# Minibinder designs against the heat shock protein HspQ

The most distinctive residue of this site on HspQ, from Nitrobacteraceae, is an aspartate on a strand, with a phenylalanine just before it and a second aspartate two positions on. It offers negative charge beside greasy, aromatic surface. The binder is a 70-residue minibinder. Every pose and every change in binding below is a model's forecast, not an observation, and whether any design really binds is unknown.

Target sequence: MSKTSFAKFGIGQVIRHRVYEFRGVVFDVDPEFADCSGTHDAILVELRSRRDQPFYYLFAENDQNPYIAYVSEQNLMPDPTDEPVSHPQLDHLFARDENGGYRWRNVMIN

Starting binder: SYVGEFLADLPNGRIVFIDEDGRTFYIRVDKNNELSFLDEPSEENERVIRSLYEKIRERLRARGVDPSFQ

Folding the sequences together gives this model.
């Protein structure tokens, strides 16, 4: 069992970054920082992310410019508007539901 | 321990990495998927950036997304 906390956000949820002005839709989650190994001294700064928390893969946008983002849970928050996200991959992979979230249109066709 | 955050503008071959100290690094990806750094990162940060780039591409491919920036 992983010793990291349970993820706060789920696939298809619209979220926004606490510091940068972008928002996105979660398409995958790591229970802790991806295994790229490295030793770091603990340093607390506003943008710094602890390794032992969920990290999210996002189809994100800023002013309709699309990005792929990998961001720690501590730097994310729910998007209070739940307005549509402008990202080319979303219309392809996700359908927007009635509650402003997204769900996979289908598992990849095999 | 602390690690950075990673943002990639795949259509335009741009990546932004924010390291554990909050410093921002700008990276370009060429058509051969080779990274070039506008400012030289530490060896540790370079390793993390390259690893995350490849991991993100793997997750995109698993979801049926072409990870090319074109």
């Amino acid at each position: 069992m992983s010793k990291t906390s349970f993820a706060k956000f789920g696939i298809g949820q619209v979220i926004r970054h606490r510091v940068y002005e972008f928002r996105g839709v979660v398409f995958d989650v790591d229970p802790e920082f991806a295994d790229c190994s490295g030793t770091h001294d603990a340093i607390l700064v506003e943008l710094r992310s602890r390794r032992d928390q969920p990290f999210y893969y996002l189809f994100a946008e800023n002013d309709q410019n699309p990005y792929i983002a990998y961001v720690s849970e501590q730097n994310l928050m729910p998007d209070p508007t739940d307005e549509p996200v402008s990202h080319p991959q979303l219309d392809h992979l996700f359908a927007r539901d009635e509650n402003g979230g997204y769900r996979w249109r289908n598992v990849m066709i095999n | 321990s602390y690690v950075g955050e990673f943002l990639a503008d795949l259509p335009n071959g741009r990546i932004v990495f924010i390291d554990e100290d909050g410093r921002t690094f700008y990276i370009r990806v060429d058509k051969n998927n080779e990274l070039s750094f506008l400012d030289e990162p530490s060896e540790e940060n370079e390793r993390v950036i390259r690893s995350l780039y490849e991991k993100i591409r793997e997750r995109l491919r698993a979801r049926g997304v072409d990870p090319s920036f074109q």

The aspartate is the target's Asp28. In the starting pose, the binder's helix residues Arg59 and Arg63 form salt bridges with it, while its first strand pairs with the target's Ile68 and Tyr70. The starting binder is the first current lead; each design is compared with the lead of its moment.

## 1. Ala8Ile and Ile18Tyr

This design carries the mutations Ala8Ile and Ile18Tyr, and is predicted to leave binding about unchanged. Ala8, on the first strand, shares a backbone hydrogen bond with the target's Ile68; Ile8 has only marginal contact with the target's Tyr70. On the second strand, Ile18 rests against the target's Tyr20, a contact Tyr18 does not keep. The pose shifts, and binder Leu7 and Val48 gain contacts with the target's Tyr67 and Ile43, which may offset the losses. The lead stays the same.

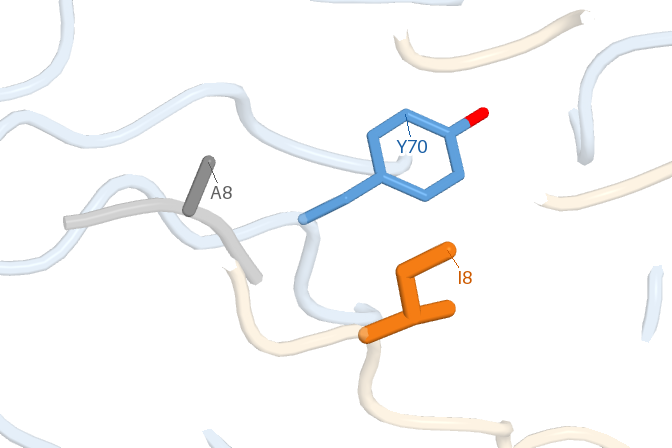
Ala8Ile beside the target's Tyr70 (blue), with the old side chain in gray, the new one in orange, and the old binder laid onto the new pose. Dashes in these pictures mark polar contacts in a single prediction; some don't hold up in repeat predictions, and the text doesn't count them.

## 2. Glu5Leu and Gly64Glu

With Glu5Leu on the first strand and Gly64Glu in the loop after the helix, predicted binding is again about level with the current lead. Glu5 hydrogen-bonds to the target's His17 and Asn75; Leu5 merely grazes the target's Tyr70. Glu64 reaches the target's Leu93, where Gly64 has no lasting contact. The pose moves, and Leu7 now meets the target's Leu47 and Tyr70, so new greasy contact may make up for the lost polar ones. Neither mutation is carried forward.

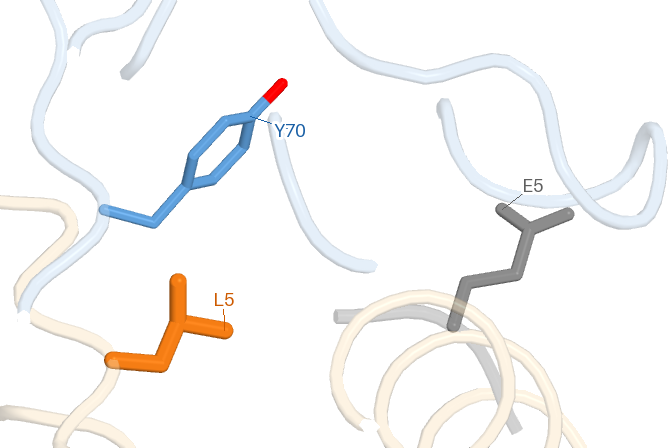
Glu5Leu near the target's Tyr70, with the old binder laid onto the new pose.

## 3. Glu5Gly and Glu44Asp

Here Glu5Gly is joined by Glu44Asp, at the start of the helix. The model expects no real change in binding. Gly5 has no side chain to reach the target's His17 and Asn75, but its backbone hydrogen-bonds with the target's Ile68. Glu44 has slight contact with the target's His40, and Asp44 has none that lasts. In the shifted pose, Leu7 and Asp9 gain backbone hydrogen bonds with the target's Tyr70, while Arg63 loses its bond to the backbone of the target's Phe27. The gains and losses may roughly cancel. The lead is kept.

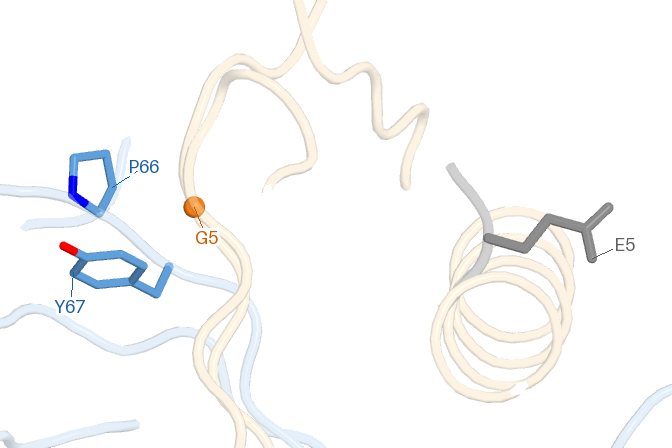
Glu5Gly with the target's Pro66 and Tyr67, the old binder laid onto the new pose.

## 4. Ser1Glu and Ala8Val

The mutations are Ser1Glu, at the chain's start, and Ala8Val; the design is predicted to bind about as well as the current lead. Val8 keeps the backbone hydrogen bond with the target's Ile68. Ser1 lightly touches the target's Arg51, whereas Glu1 lightly touches the target's Pro66. Lys55 also gains contact with the target's Ala34 as the pose shifts. Little changes at either mutated position, in keeping with the flat result, and the lead stands.

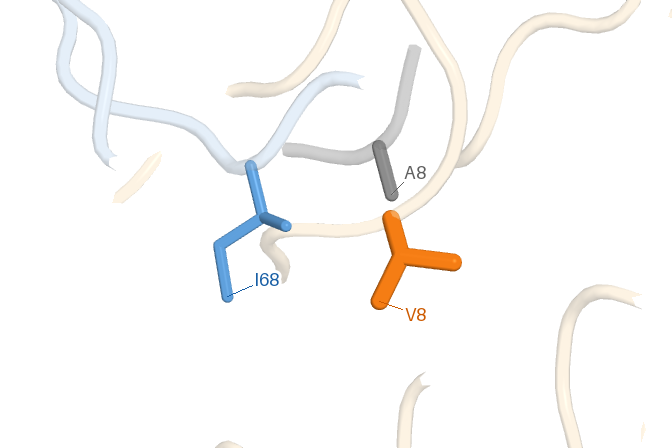
Ala8Val beside the target's Ile68.

## 5. Asp9Asn and Ser51Lys

Asp9Asn, on the first strand, and Ser51Lys, on the helix, together are predicted to improve binding. Asn9 lies against the target's Tyr67 just as Asp9 does. Ser51 has only slight contact with the target's Asp35, but Lys51 settles against it, and opposite charges plausibly help there. Ser1 also gains contact with the target's Arg51. The contacts point towards Lys51, though the two mutations are not separated. Both enter the current lead.

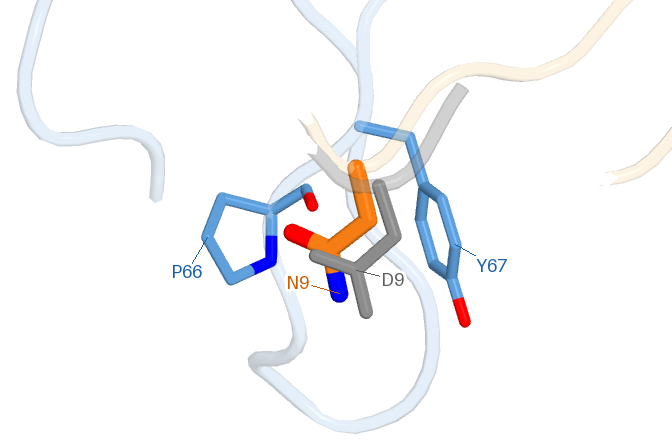
Asp9Asn with the target's Pro66 and Tyr67.

## 6. Val3Pro, Leu52Thr and Ile56Val

Three mutations arrive at once: Val3Pro in the first loop, and Leu52Thr and Ile56Val on the helix. The set is predicted to improve binding. Val3 touches the target's Phe33, Arg51 and Phe55; Pro3 keeps Phe55 and adds the target's Arg50, Ser72 and Gln74. Thr52 keeps the target's Tyr70 but gives up its Phe33, and Val56 stays against the target's Tyr57. The wider reach of Pro3 may contribute, but the credit cannot be divided. All three mutations are carried forward.

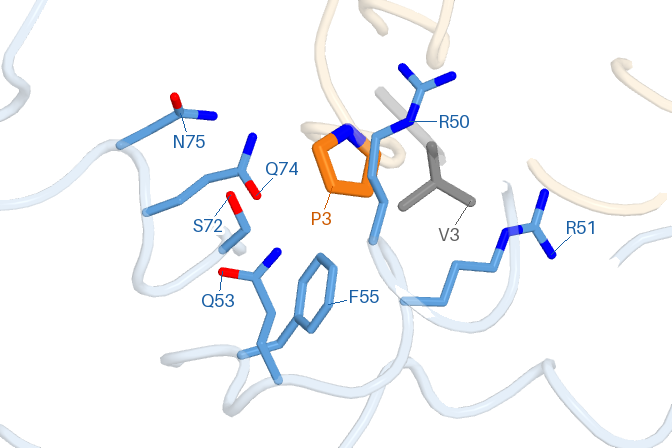
Val3Pro among the target's Arg50, Phe55, Ser72 and Gln74, with Arg51, Gln53 and Asn75 nearby.

## 7. Tyr2Asn and Phe6Tyr

Tyr2Asn and Phe6Tyr together are predicted to impair binding severely. In the current lead, Tyr2 in the first loop lies against the target's Asn75, and Phe6 on the first strand shares a backbone hydrogen bond with the target's Tyr70. The model cannot place this variant reliably, so there are no new contacts to read. Both mutations add polarity, which may suit these positions poorly, but neither can be blamed alone. The lead is unchanged.

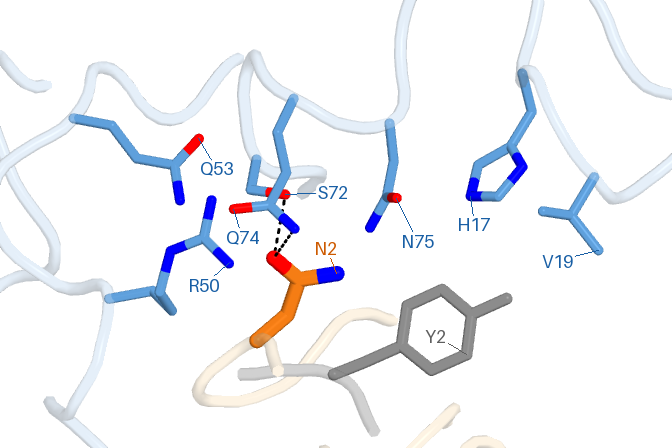
Tyr2Asn and the target residues around it, including His17, Arg50, Ser72 and Asn75.

## 8. Glu5Lys, Phe6Leu and Val65Phe

This design combines Glu5Lys, Phe6Leu and, in the loop after the helix, Val65Phe. It is predicted to impair binding by a wide margin. Glu5 hydrogen-bonds to the target's His17 and Asn75, Phe6 pairs through its backbone with the target's Tyr70, and Val65 touches the target's Gln89. No dependable pose replaces these contacts. Glu5Lys reverses a charge, one possible cause among three mutations. None is kept.

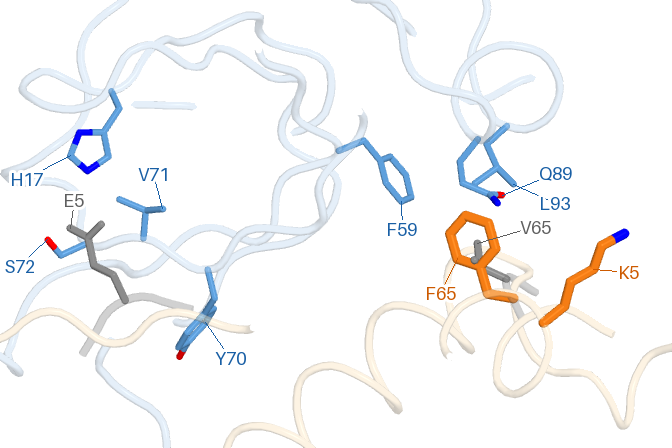
Glu5Lys and Val65Phe near the target's His17, Ser72, Gln89 and Leu93, the variant laid onto the earlier design's pose.

## 9. Pro3Met, Ile18Leu and Leu60His

Pro3Met, Ile18Leu and Leu60His are made together, and the model predicts a large loss of binding. Pro3 has its contacts with the target's Arg50, Phe55, Ser72 and Gln74, and Ile18 has the target's Tyr20. Leu60, on the helix, sits among the target's Phe27, Phe59 and Ile68. The variant has no trustworthy pose. Putting a polar histidine in that greasy setting may be costly, though the other two mutations are not cleared. The lead remains.

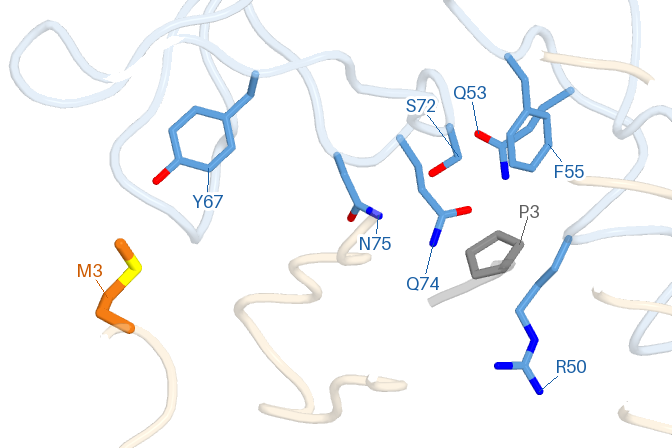
Pro3Met beside the target's Arg50, Phe55, Ser72 and Gln74, the variant laid onto the earlier design's pose.

## 10. Leu7Phe

A single mutation, Leu7Phe on the first strand, is predicted to improve binding. Leu7 touches the target's Phe22 and Ala69. Phe7 keeps both and adds the target's His17, Tyr20 and Val71. The likely reason is size: the larger aromatic ring covers more of this mostly greasy patch. Since nothing else changes, the predicted gain belongs to this mutation, and Phe7 joins the current lead.

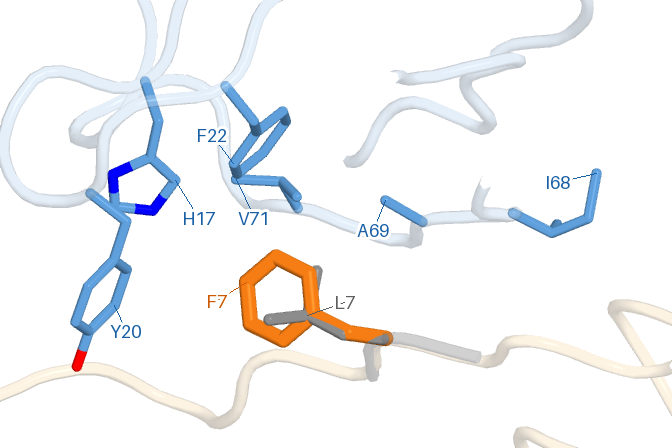
Leu7Phe among the target's His17, Tyr20, Phe22, Ala69 and Val71.

## 11. Glu5Tyr and Phe7Ile

Glu5Tyr and Phe7Ile, neighbors but one on the first strand, are together predicted to impair binding greatly. Tyr5 trades the target's His17 and Asn75 for its Phe33, Phe55 and a hydrogen bond to its Arg51. Ile7 loses the broad contact of Phe7, only brushing the target's Ile68, Ala69 and Tyr70. Glu20, Val65 and Phe69 of the binder gain contacts elsewhere, evidently without compensating. The smaller side chain at position 7 is a plausible part of the loss. The lead holds.

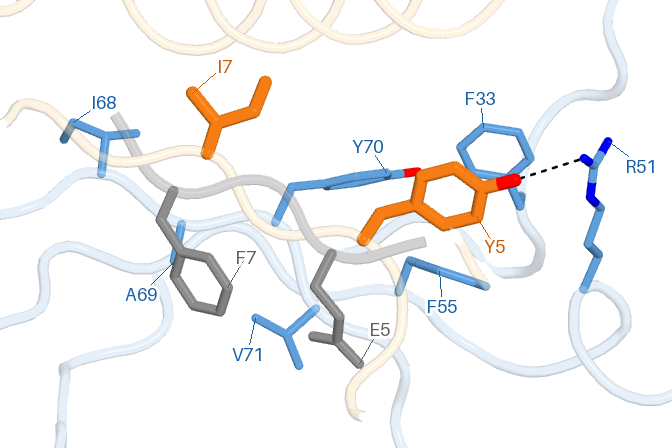
Glu5Tyr and Phe7Ile with the target's Phe33, Arg51, Phe55 and Ala69.

## 12. Pro3Thr, Phe7Ile and Thr52Leu

Pro3Thr, Phe7Ile and Thr52Leu form the next set, which is predicted to impair binding, though less drastically than the previous design. Thr3 touches the target's Phe33 and Arg51 but misses the Arg50 and Phe55 that Pro3 reaches. Ile7 again keeps only faint contact, with the target's Ile68 and Ala69. Leu52 still meets the target's Tyr70, as Thr52 does. The shrunken contact at position 7 may explain much of the drop, but three mutations are mixed here. None is adopted.

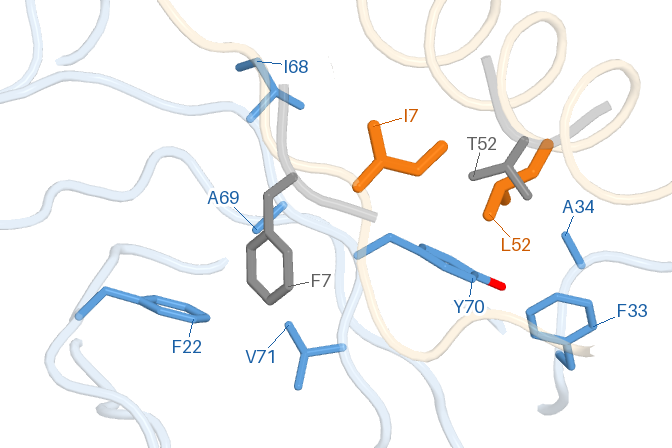
Phe7Ile and Thr52Leu near the target's Phe22, Ala69 and Tyr70.

## 13. Glu5Gln, Phe7Gly and Glu44Tyr

Glu5Gln, Phe7Gly and Glu44Tyr together are predicted to impair binding severely. Glu5 has its hydrogen bonds to the target's His17 and Asn75, and Phe7 its broad contact with the target's Tyr20, Phe22 and neighbors; Glu44 has no lasting contact to lose. The model finds no pose it can trust for the variant. Gly7 has no side chain to cover the greasy patch, a likely cost, though not an isolated one. The lead is untouched.

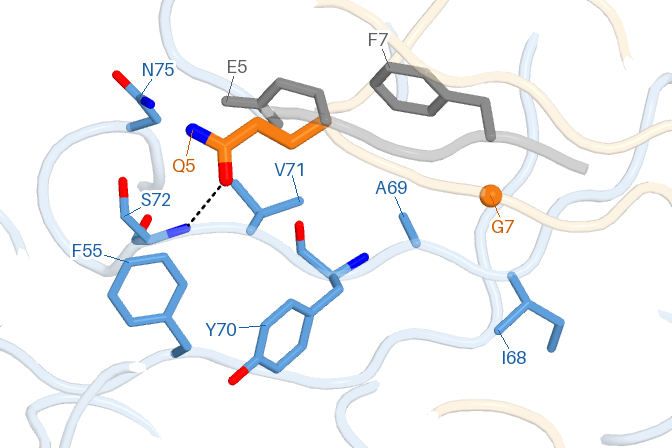
Phe7Gly and Glu5Gln with the target's Ala69, Val71, Ser72 and Asn75.

## 14. Gly4Pro and Ala8Val

Gly4Pro, in the first loop, comes with a second appearance of Ala8Val, and the pair is predicted to improve binding. Gly4 only skims the target's Phe55 and Tyr70, while Pro4 sits against its Phe33, Arg51 and Phe55. Val8 keeps the backbone hydrogen bond with the target's Ile68 and now touches its side as well. Ile18 loses the target's Tyr20. Added nonpolar contact is the likely gain, but the two mutations are not separated. Both enter the current lead.

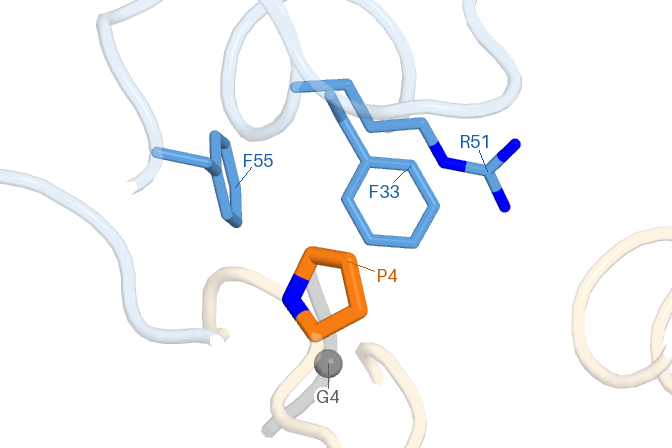
Gly4Pro beside the target's Phe33, Arg51 and Phe55.

## 15. Leu60Pro

Leu60Pro is made alone, within the helix, and is predicted to impair binding by a large margin. Leu60 fills a spot against the target's Phe27, Phe59 and Ile68. With Pro60 the model gives no reliable pose. Proline generally disrupts a helix, so the damage probably extends beyond one lost side chain. The lead keeps Leu60.

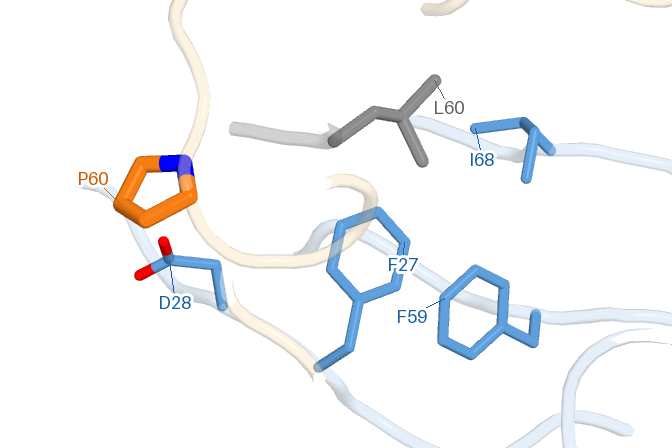
Leu60Pro near the target's Phe27, Phe59 and Ile68, the variant laid onto the earlier design's pose.

## 16. Ala62Ser and Arg63Lys

Ala62Ser and Arg63Lys, side by side near the helix end, are predicted to leave binding about the same. Position 62 has no lasting target contact before or after. Arg63 hydrogen-bonds to the backbone of the target's Phe27 and lies against its Trp104; Lys63 keeps both neighbors and forms a salt bridge with the target's Asp28. Keeping the positive charge probably keeps the position working. Neither mutation is adopted.

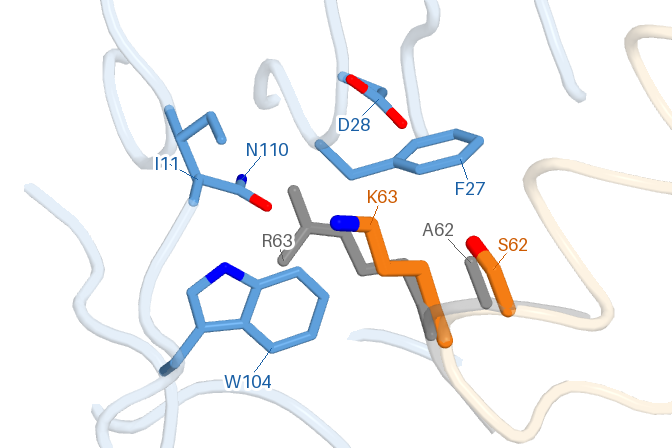
Arg63Lys and Ala62Ser near the target's Phe27, Asp28 and Trp104.

## What this target wants from a binder

The best design overall is the one from section 14, predicted to bind far better than the starting binder. It carries Val3Pro, Gly4Pro, Leu7Phe, Ala8Val, Asp9Asn, Ser51Lys, Leu52Thr and Ile56Val.

Final binder: SYPPEFFVNLPNGRIVFIDEDGRTFYIRVDKNNELSFLDEPSEENERVIRKTYEKVRERLRARGVDPSFQ

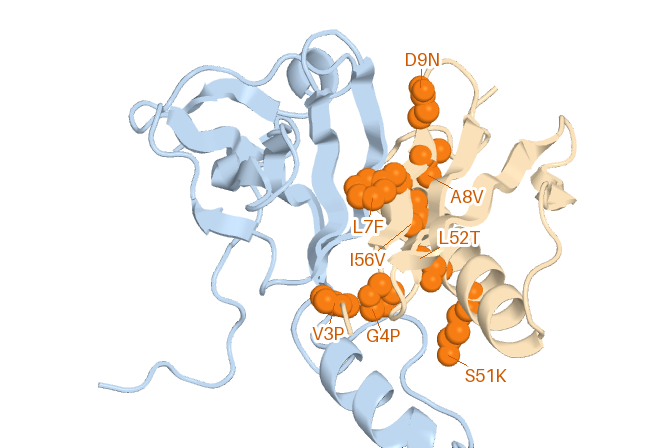
The whole final complex, with the target in pale blue, the binder in pale orange, and the side chains that differ from the start as orange spheres.

The predictions favor a large aromatic side chain at position 7, against the target's Tyr20, Phe22, Ala69 and Val71. This is the clearest lesson: Leu7Phe helps alone, and every design that shrinks Phe7 is predicted to lose, though always with other mutations present. Position 60 calls for a greasy residue that suits a helix, facing the target's Phe27, Phe59 and Ile68; proline is to be avoided there, and histidine is suspect.

Prolines at positions 3 and 4 appear to suit the surface around the target's Arg50, Arg51 and Phe55, but both arrived in company. At position 8, valine looks acceptable and its own benefit is unproven. Phe6 is best left alone, since both designs that change it fail in the model, again with other mutations.

Positive charge fits the target's acidic residues: Lys51 at Asp35, Lys55 at Asp30, and Arg59 at Asp28 and Asp30. At position 63, arginine and lysine seem interchangeable. Glu5 is less settled. Leucine and glycine there cost little in the starting binder, while lysine, tyrosine and glutamine appear only in later designs that fail alongside other mutations. Keeping Glu5, with its hydrogen bonds to the target's His17 and Asn75, is the cautious choice.